# Nanobody edits against mRNA-decapping enzyme subunit 1

Target, mRNA-decapping enzyme subunit 1 from Saccharomycetales: MTTARDNSATTLELYRKTLNFNVIGRYDPKIKQLLFHTPHATVYKWEAGENKWNKLEYQGVLAIYLRDVREQAELPVPHQEASAGAEGRCGEVLSGRDIYNYALIVLNRINPENFSIAIAPNSVVNKRRLFSPEENVQQPLEPMDVEVKDELVIIKNLRKEVYGIWIHTPTDRQNIYDLLKYLLENEPKDSFA

Starting nanobody, numbered sequentially along the chain: QVQLVETGGGLVQPGGSLRLSCAASGFGASSLNMGWARQVPGKGLEWVSYISADGSTLYQDSVKGRFTISRDNAKSTVYLQMNSLKPEDTAVYYCATMFRGLNGLFLIASWGQGTQVTVSS

All structures and binding outcomes here were predicted, not measured.

## F99V, G101L, S110I

In the nanobody's CDR3, Phe99 lay against the target's Asp178, Leu179 and Tyr182, Gly101 hydrogen-bonded backbone to backbone with His37, and Ser110 hydrogen-bonded to Tyr182. The mutant ranked about level with the start, which remained the baseline. In a different pose, Val99 and Ile110 lost Tyr182, while Leu101 traded His37 for Leu179 and Phe192. That new nonpolar packing may have offset the losses.

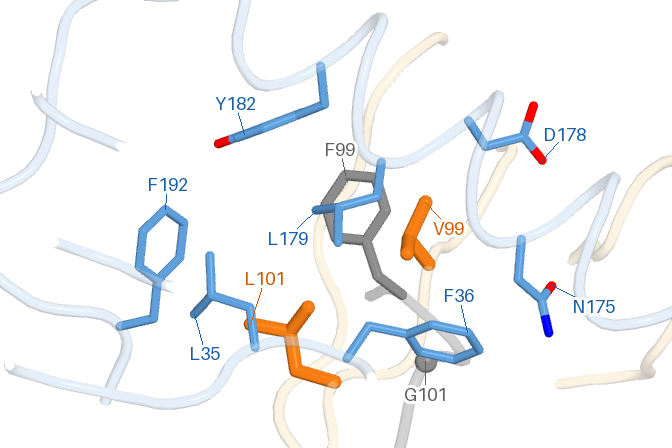
F99V and G101L near Leu179, Tyr182 and Phe192, with old side chains gray, new ones orange and target residues blue. Each close-up shows one of several predicted models, with close polar atoms joined by dashes; some don't hold up in repeat predictions, and the text doesn't count them.

## G101S, L102V, N103D

Beside Gly101, Leu102 covered the target's Lys17 and Leu34–His37 strand, and Asn103 hydrogen-bonded to Glu13. Predicted binding was far weaker, with no reliable pose. Valine has less reach, and Asp103 could have repelled Glu13.

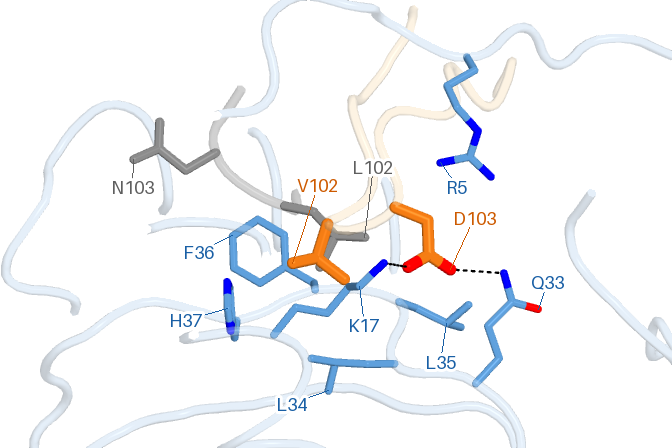
L102V and N103D with the target's Lys17 and Leu34–His37.

## L32I, F99Y, I108L

Leu32 in CDR1 grazed the target's Tyr182, which Phe99 also contacted; Ile108 packed against Ala193 and bonded to its backbone. These conservative edits ranked far worse and left the pose uncertain. Tyr99's hydroxyl may have fitted poorly, though no edit was isolated.

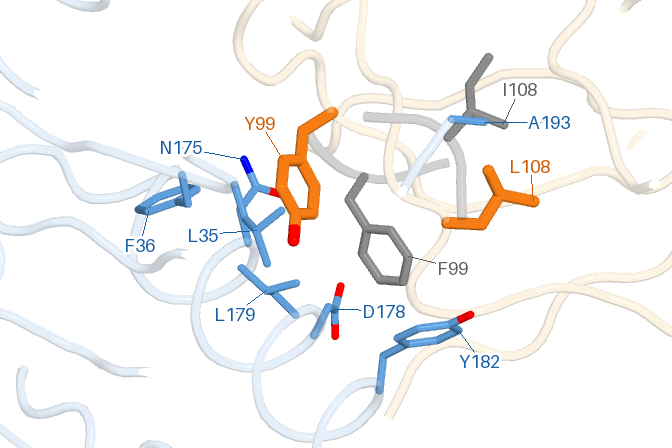
F99Y and I108L with the target's Asp178, Leu179, Tyr182 and Ala193.

## R100P, N103G, G104N

Arg100's backbone hydrogen-bonded to the target's Asn175, Asn103 bonded to Glu13, and Gly104 had no steady partner. The mutant ranked far better and became the baseline. Pro100 rested on Asn175, and Leu105 picked up Glu13. Gly103 only brushed Glu13 and His37, as Asn104 did Ala9, Thr10 and Glu13. With hydrogen bonds lost, loop shape seemed the likelier cause: proline restrains the backbone, while glycine and asparagine suit tight turns.

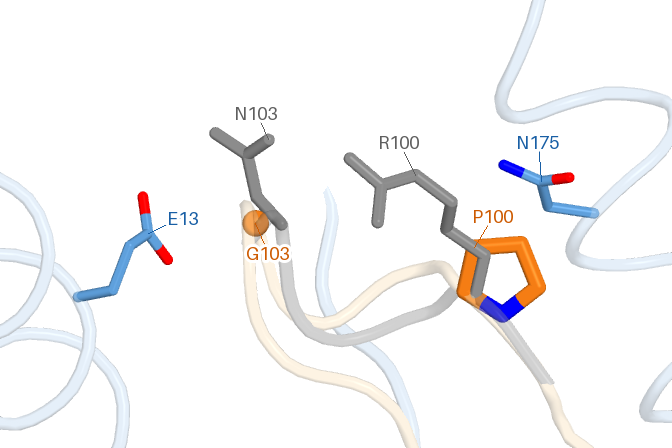
R100P and N103G beside the target's Asn175 and Glu13.

## S56I, I108L, S110D

Neither Ser56 in CDR2 nor, by now, Ser110 held a steady contact; Ile108 still engaged the target's Ala193. Predicted binding was stronger, and all three edits joined the baseline. Ile56 found no partner, and Leu108 kept isoleucine's contacts. Asp110 packed against and hydrogen-bonded to Tyr182 and formed a salt bridge with Lys189, making its carboxylate the most plausible source of the gain.

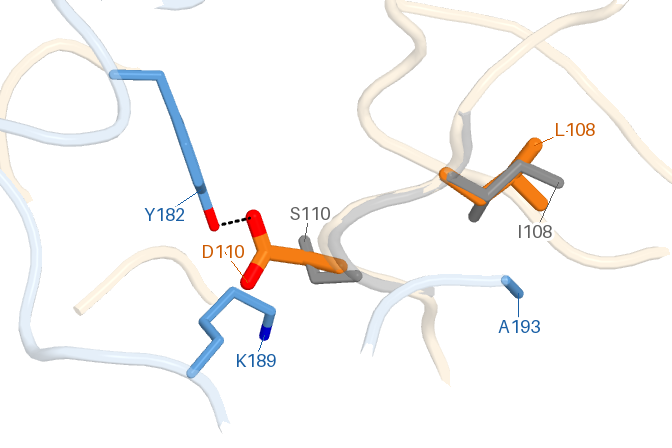
I108L and S110D with the target's Tyr182, Lys189 and Ala193.

## P100K, L102I, A109G

Pro100 sat on the target's Asn175, Leu102 on Leu34, Leu35 and Phe36, and Ala109 on Tyr182, Lys189 and Phe192. The ranking was far worse. Lys100 merely skimmed Phe36 and Asn175, Ile102 exchanged Phe36 for Lys17 and His37, and Gly109 kept only the backbone bond to Lys189. Removing proline's ring and alanine's methyl probably cost both rigidity and packing.

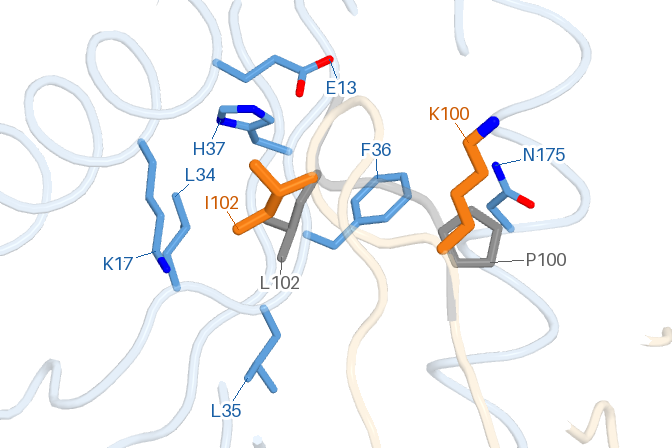
L102I and P100K with the target's Lys17, Leu34–His37 and Asn175.

## F27H, N33G, G101R

In CDR1, Phe27 grazed the target's Glu185 and Asn33 hydrogen-bonded to Asp178; Gly101 paired with His37. Predicted binding was essentially unchanged, so the baseline stayed. The pose shifted, and His27 and Gly33 had no steady contacts. Arg101 lay on Phe36, near the like-charged Lys17. The nanobody's Leu102 left the strand, while Leu107 gained Leu179. New packing may have partly compensated.

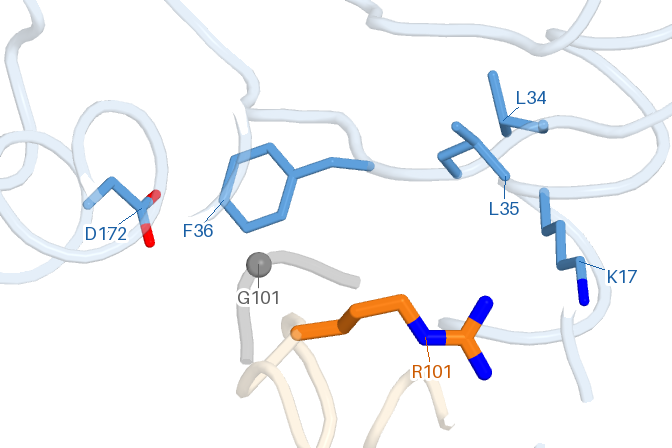
G101R near the target's Lys17 and Phe36.

## G103P, L108D, D110E

Gly103 brushed the target's Glu13 and His37, Leu108 held Ala193, and Asp110 linked Tyr182 and Lys189. This mutant ranked far worse, without a dependable pose. Proline may have distorted the turn, Asp108 replaced nonpolar packing with charge, and the longer Glu110 could have overshot its partners.

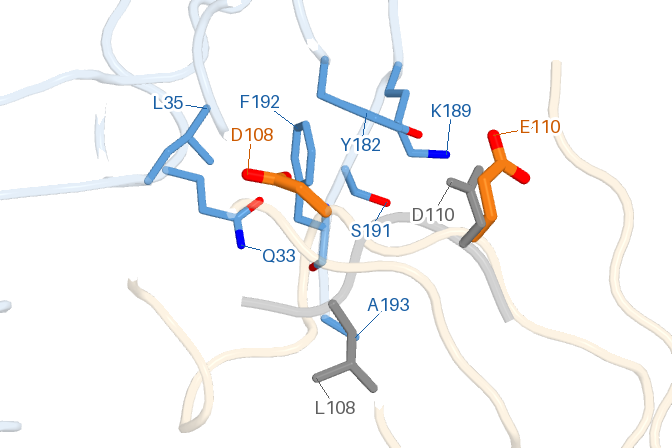
L108D and D110E overlaid on the baseline pose, near the target's Tyr182, Lys189 and Ala193.

## L58A, L102F, D110S

Leu58 in CDR2 had no steady contact, Leu102 lay on the target's Leu34–Phe36, and Asp110 engaged Tyr182 and Lys189. Predicted binding was weaker. Ala58 remained without a partner, and Phe102 extended to Glu13, Lys17 and His37, but Ser110 only grazed Tyr182 and Lys189. Broader coverage apparently did not repay the lost salt bridge and hydrogen bond.

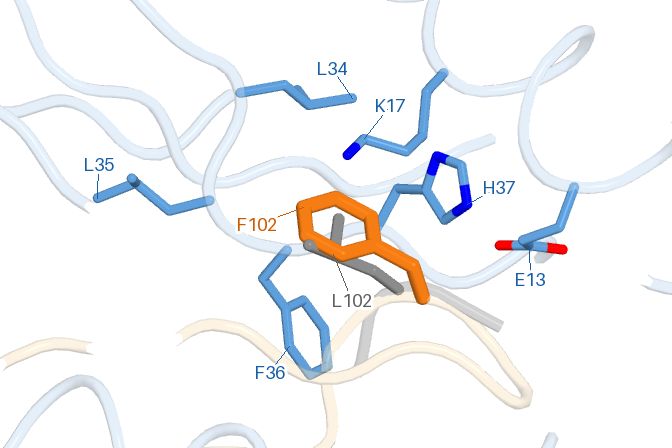
L102F with the target's Glu13, Lys17 and Leu34–His37.

## P100I, L107D, L108F

Pro100 contacted the target's Asn175, Leu107 nestled against Leu35 and Phe192, and Leu108 met Ala193. The edits gave a far worse ranking and no trustworthy pose. Burying Asp107 on a hydrophobic patch was probably costly, perhaps compounded by losing proline's restraint.

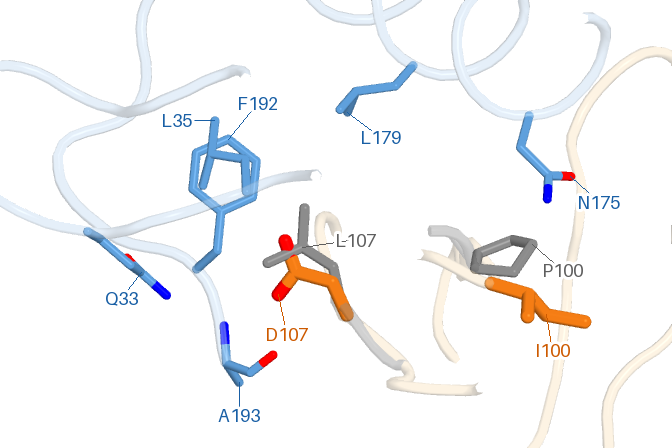
L107D and P100I placed on the baseline pose, with the target's Leu35, Asn175 and Phe192.

## Y59N, F99T, G103L

Tyr59 in CDR2 had no steady partner, Phe99 covered the target's Asp178, Leu179 and Tyr182, and Gly103 lay near Glu13. Predicted binding was much weaker, and the pose was unresolved. Threonine offered less nonpolar surface, and Leu103 may have strained the turn.

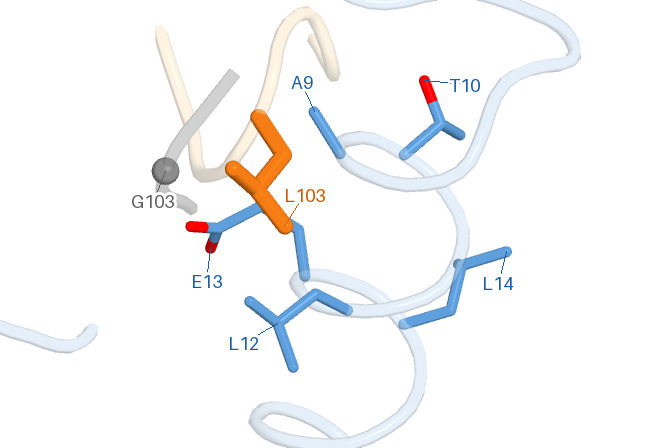
G103L superimposed on the baseline pose, beside the target's Thr10, Glu13 and Leu14.

## G103A, L105Y, L107K

Gly103 skimmed the target's Glu13 and His37, Leu105 packed against Leu14, and Leu107 against Leu35 and Phe192. The mutant ranked far below the baseline and could not be placed reliably. Lys107 likely brought charge onto a nonpolar surface, while Ala103 and Tyr105 may have crowded the loop.

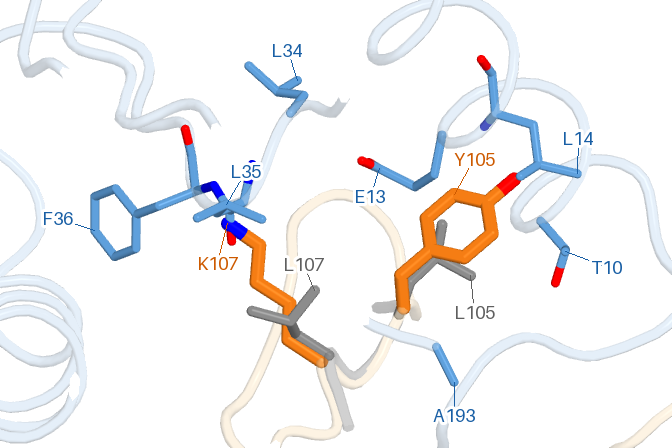
L107K and L105Y overlaid on the baseline pose, near the target's Leu14 and Leu35.

## F27N, G103Y, A109L

Phe27 lightly touched the target's Glu185, and Gly103 its Glu13 and His37; Ala109 was tucked among Tyr182, Lys189 and Phe192. Predicted binding fell sharply, with no convincing pose. Leucine may have overfilled alanine's niche, and tyrosine may not have suited the turn.

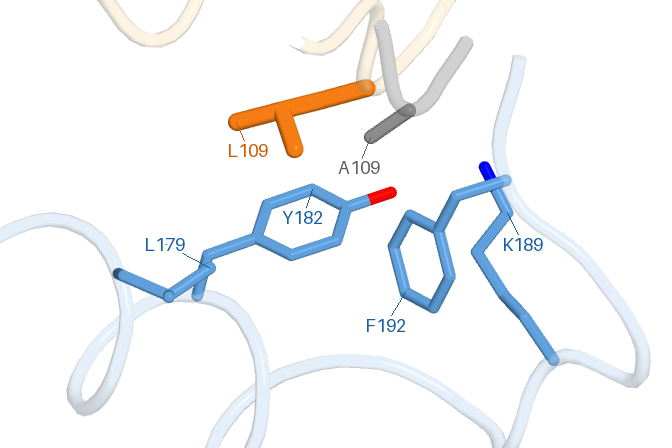
A109L among the target's Leu179, Tyr182, Lys189 and Phe192.

## L58Q, G101H, L108D

Leu58 lacked a steady contact, while Gly101 and Leu108 bonded to the backbones of the target's His37 and Ala193. The result ranked far worse, its pose uncertain. Charge at 108 was again a suspect. Bulk at 101 was a poorer explanation, since leucine and arginine had been accommodated in altered poses.

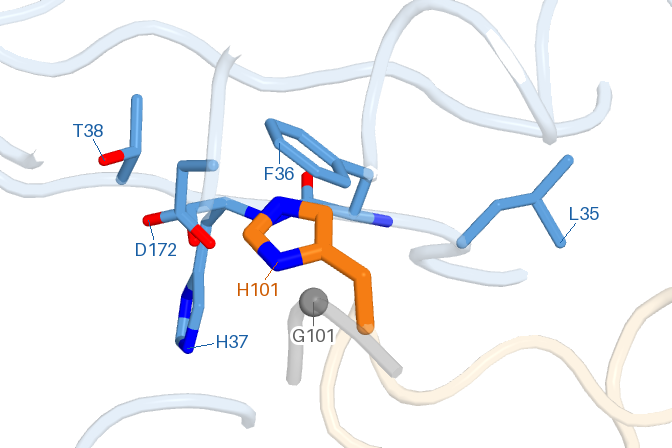
G101H placed on the baseline pose, beside the target's Leu35–Thr38.

## Y59M, L105I, L107K

Tyr59 had no steady contact; Leu105 met the target's Leu14, and Leu107 its Leu35 and Phe192. Predicted binding was far weaker, and no reliable pose emerged. The recurrence of Lys107 pointed to charge on the hydrophobic patch, though it was never tested alone.

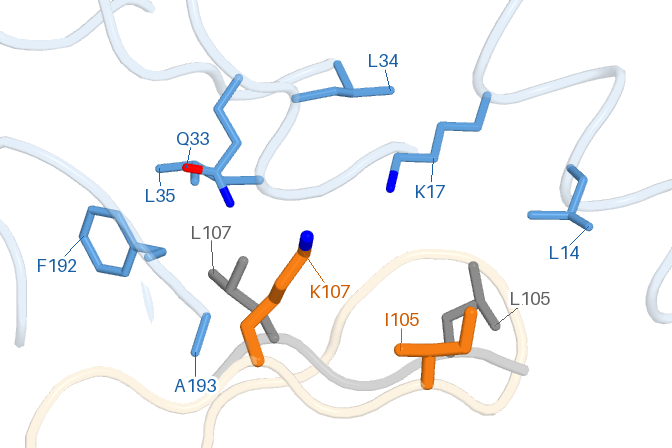
L107K and L105I with the target's Leu14, Leu35 and Phe192.

## F99L, L105F, L108V

Phe99 packed against the target's Asp178, Leu179 and Tyr182, Leu105 against Leu14, and Leu108 against Ala193. This mutant ranked far worse. Yet all those contacts survived, Phe105 added Thr10, and the nanobody's Leu102 added His37. The contacts did not explain the drop.

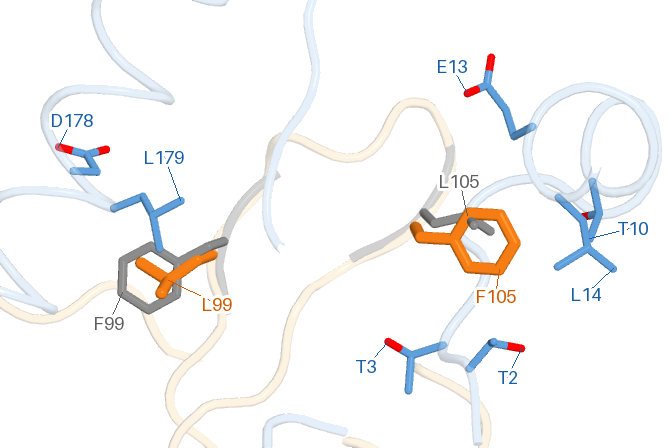
F99L and L105F with the target's Thr10, Leu14, Asp178 and Leu179.

## The final design

The best design carried S56I, R100P, N103G, G104N, I108L and S110D. It ranked far better than the start, with a confidently predicted interface.

Final sequence: QVQLVETGGGLVQPGGSLRLSCAASGFGASSLNMGWARQVPGKGLEWVSYISADGITLYQDSVKGRFTISRDNAKSTVYLQMNSLKPEDTAVYYCATMFPGLGNLFLLADWGQGTQVTVSS

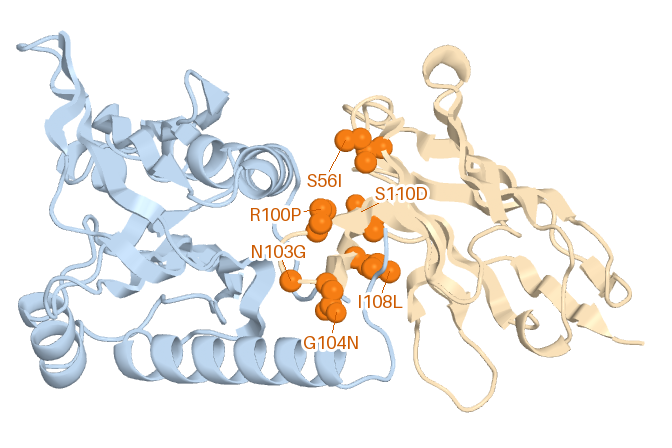
The final complex, with the target pale blue, the nanobody pale orange and side chains differing from the start as orange spheres.

## What the target favored

The predictions favored a largely nonpolar CDR3: Phe99 on the target's Asp178, Leu179 and Tyr182, Leu102 on Leu34–Phe36, Leu105 on Leu14, Leu107 on Leu35 and Phe192, and a small Ala109 between Tyr182 and Phe192. The nanobody's Gly101, Leu108 and Ala109 made backbone bonds to His37, Ala193 and Lys189, and its framework Trp111 also rested on Ala193. Asn33's bond to Asp178 appeared dispensable in a shifted pose.

The gains came with the nanobody's Pro100, Gly103 and Asn104 together, then with a short acidic side chain at 110 facing the target's Tyr182 and Lys189. The predictions argued against charge at 107 or 108, resizing Ala109, and replacing Pro100, Gly103 or Asp110, although edits always came in groups, leaving individual effects inferred. Additional hydrophobic contacts alone did not ensure stronger predicted binding.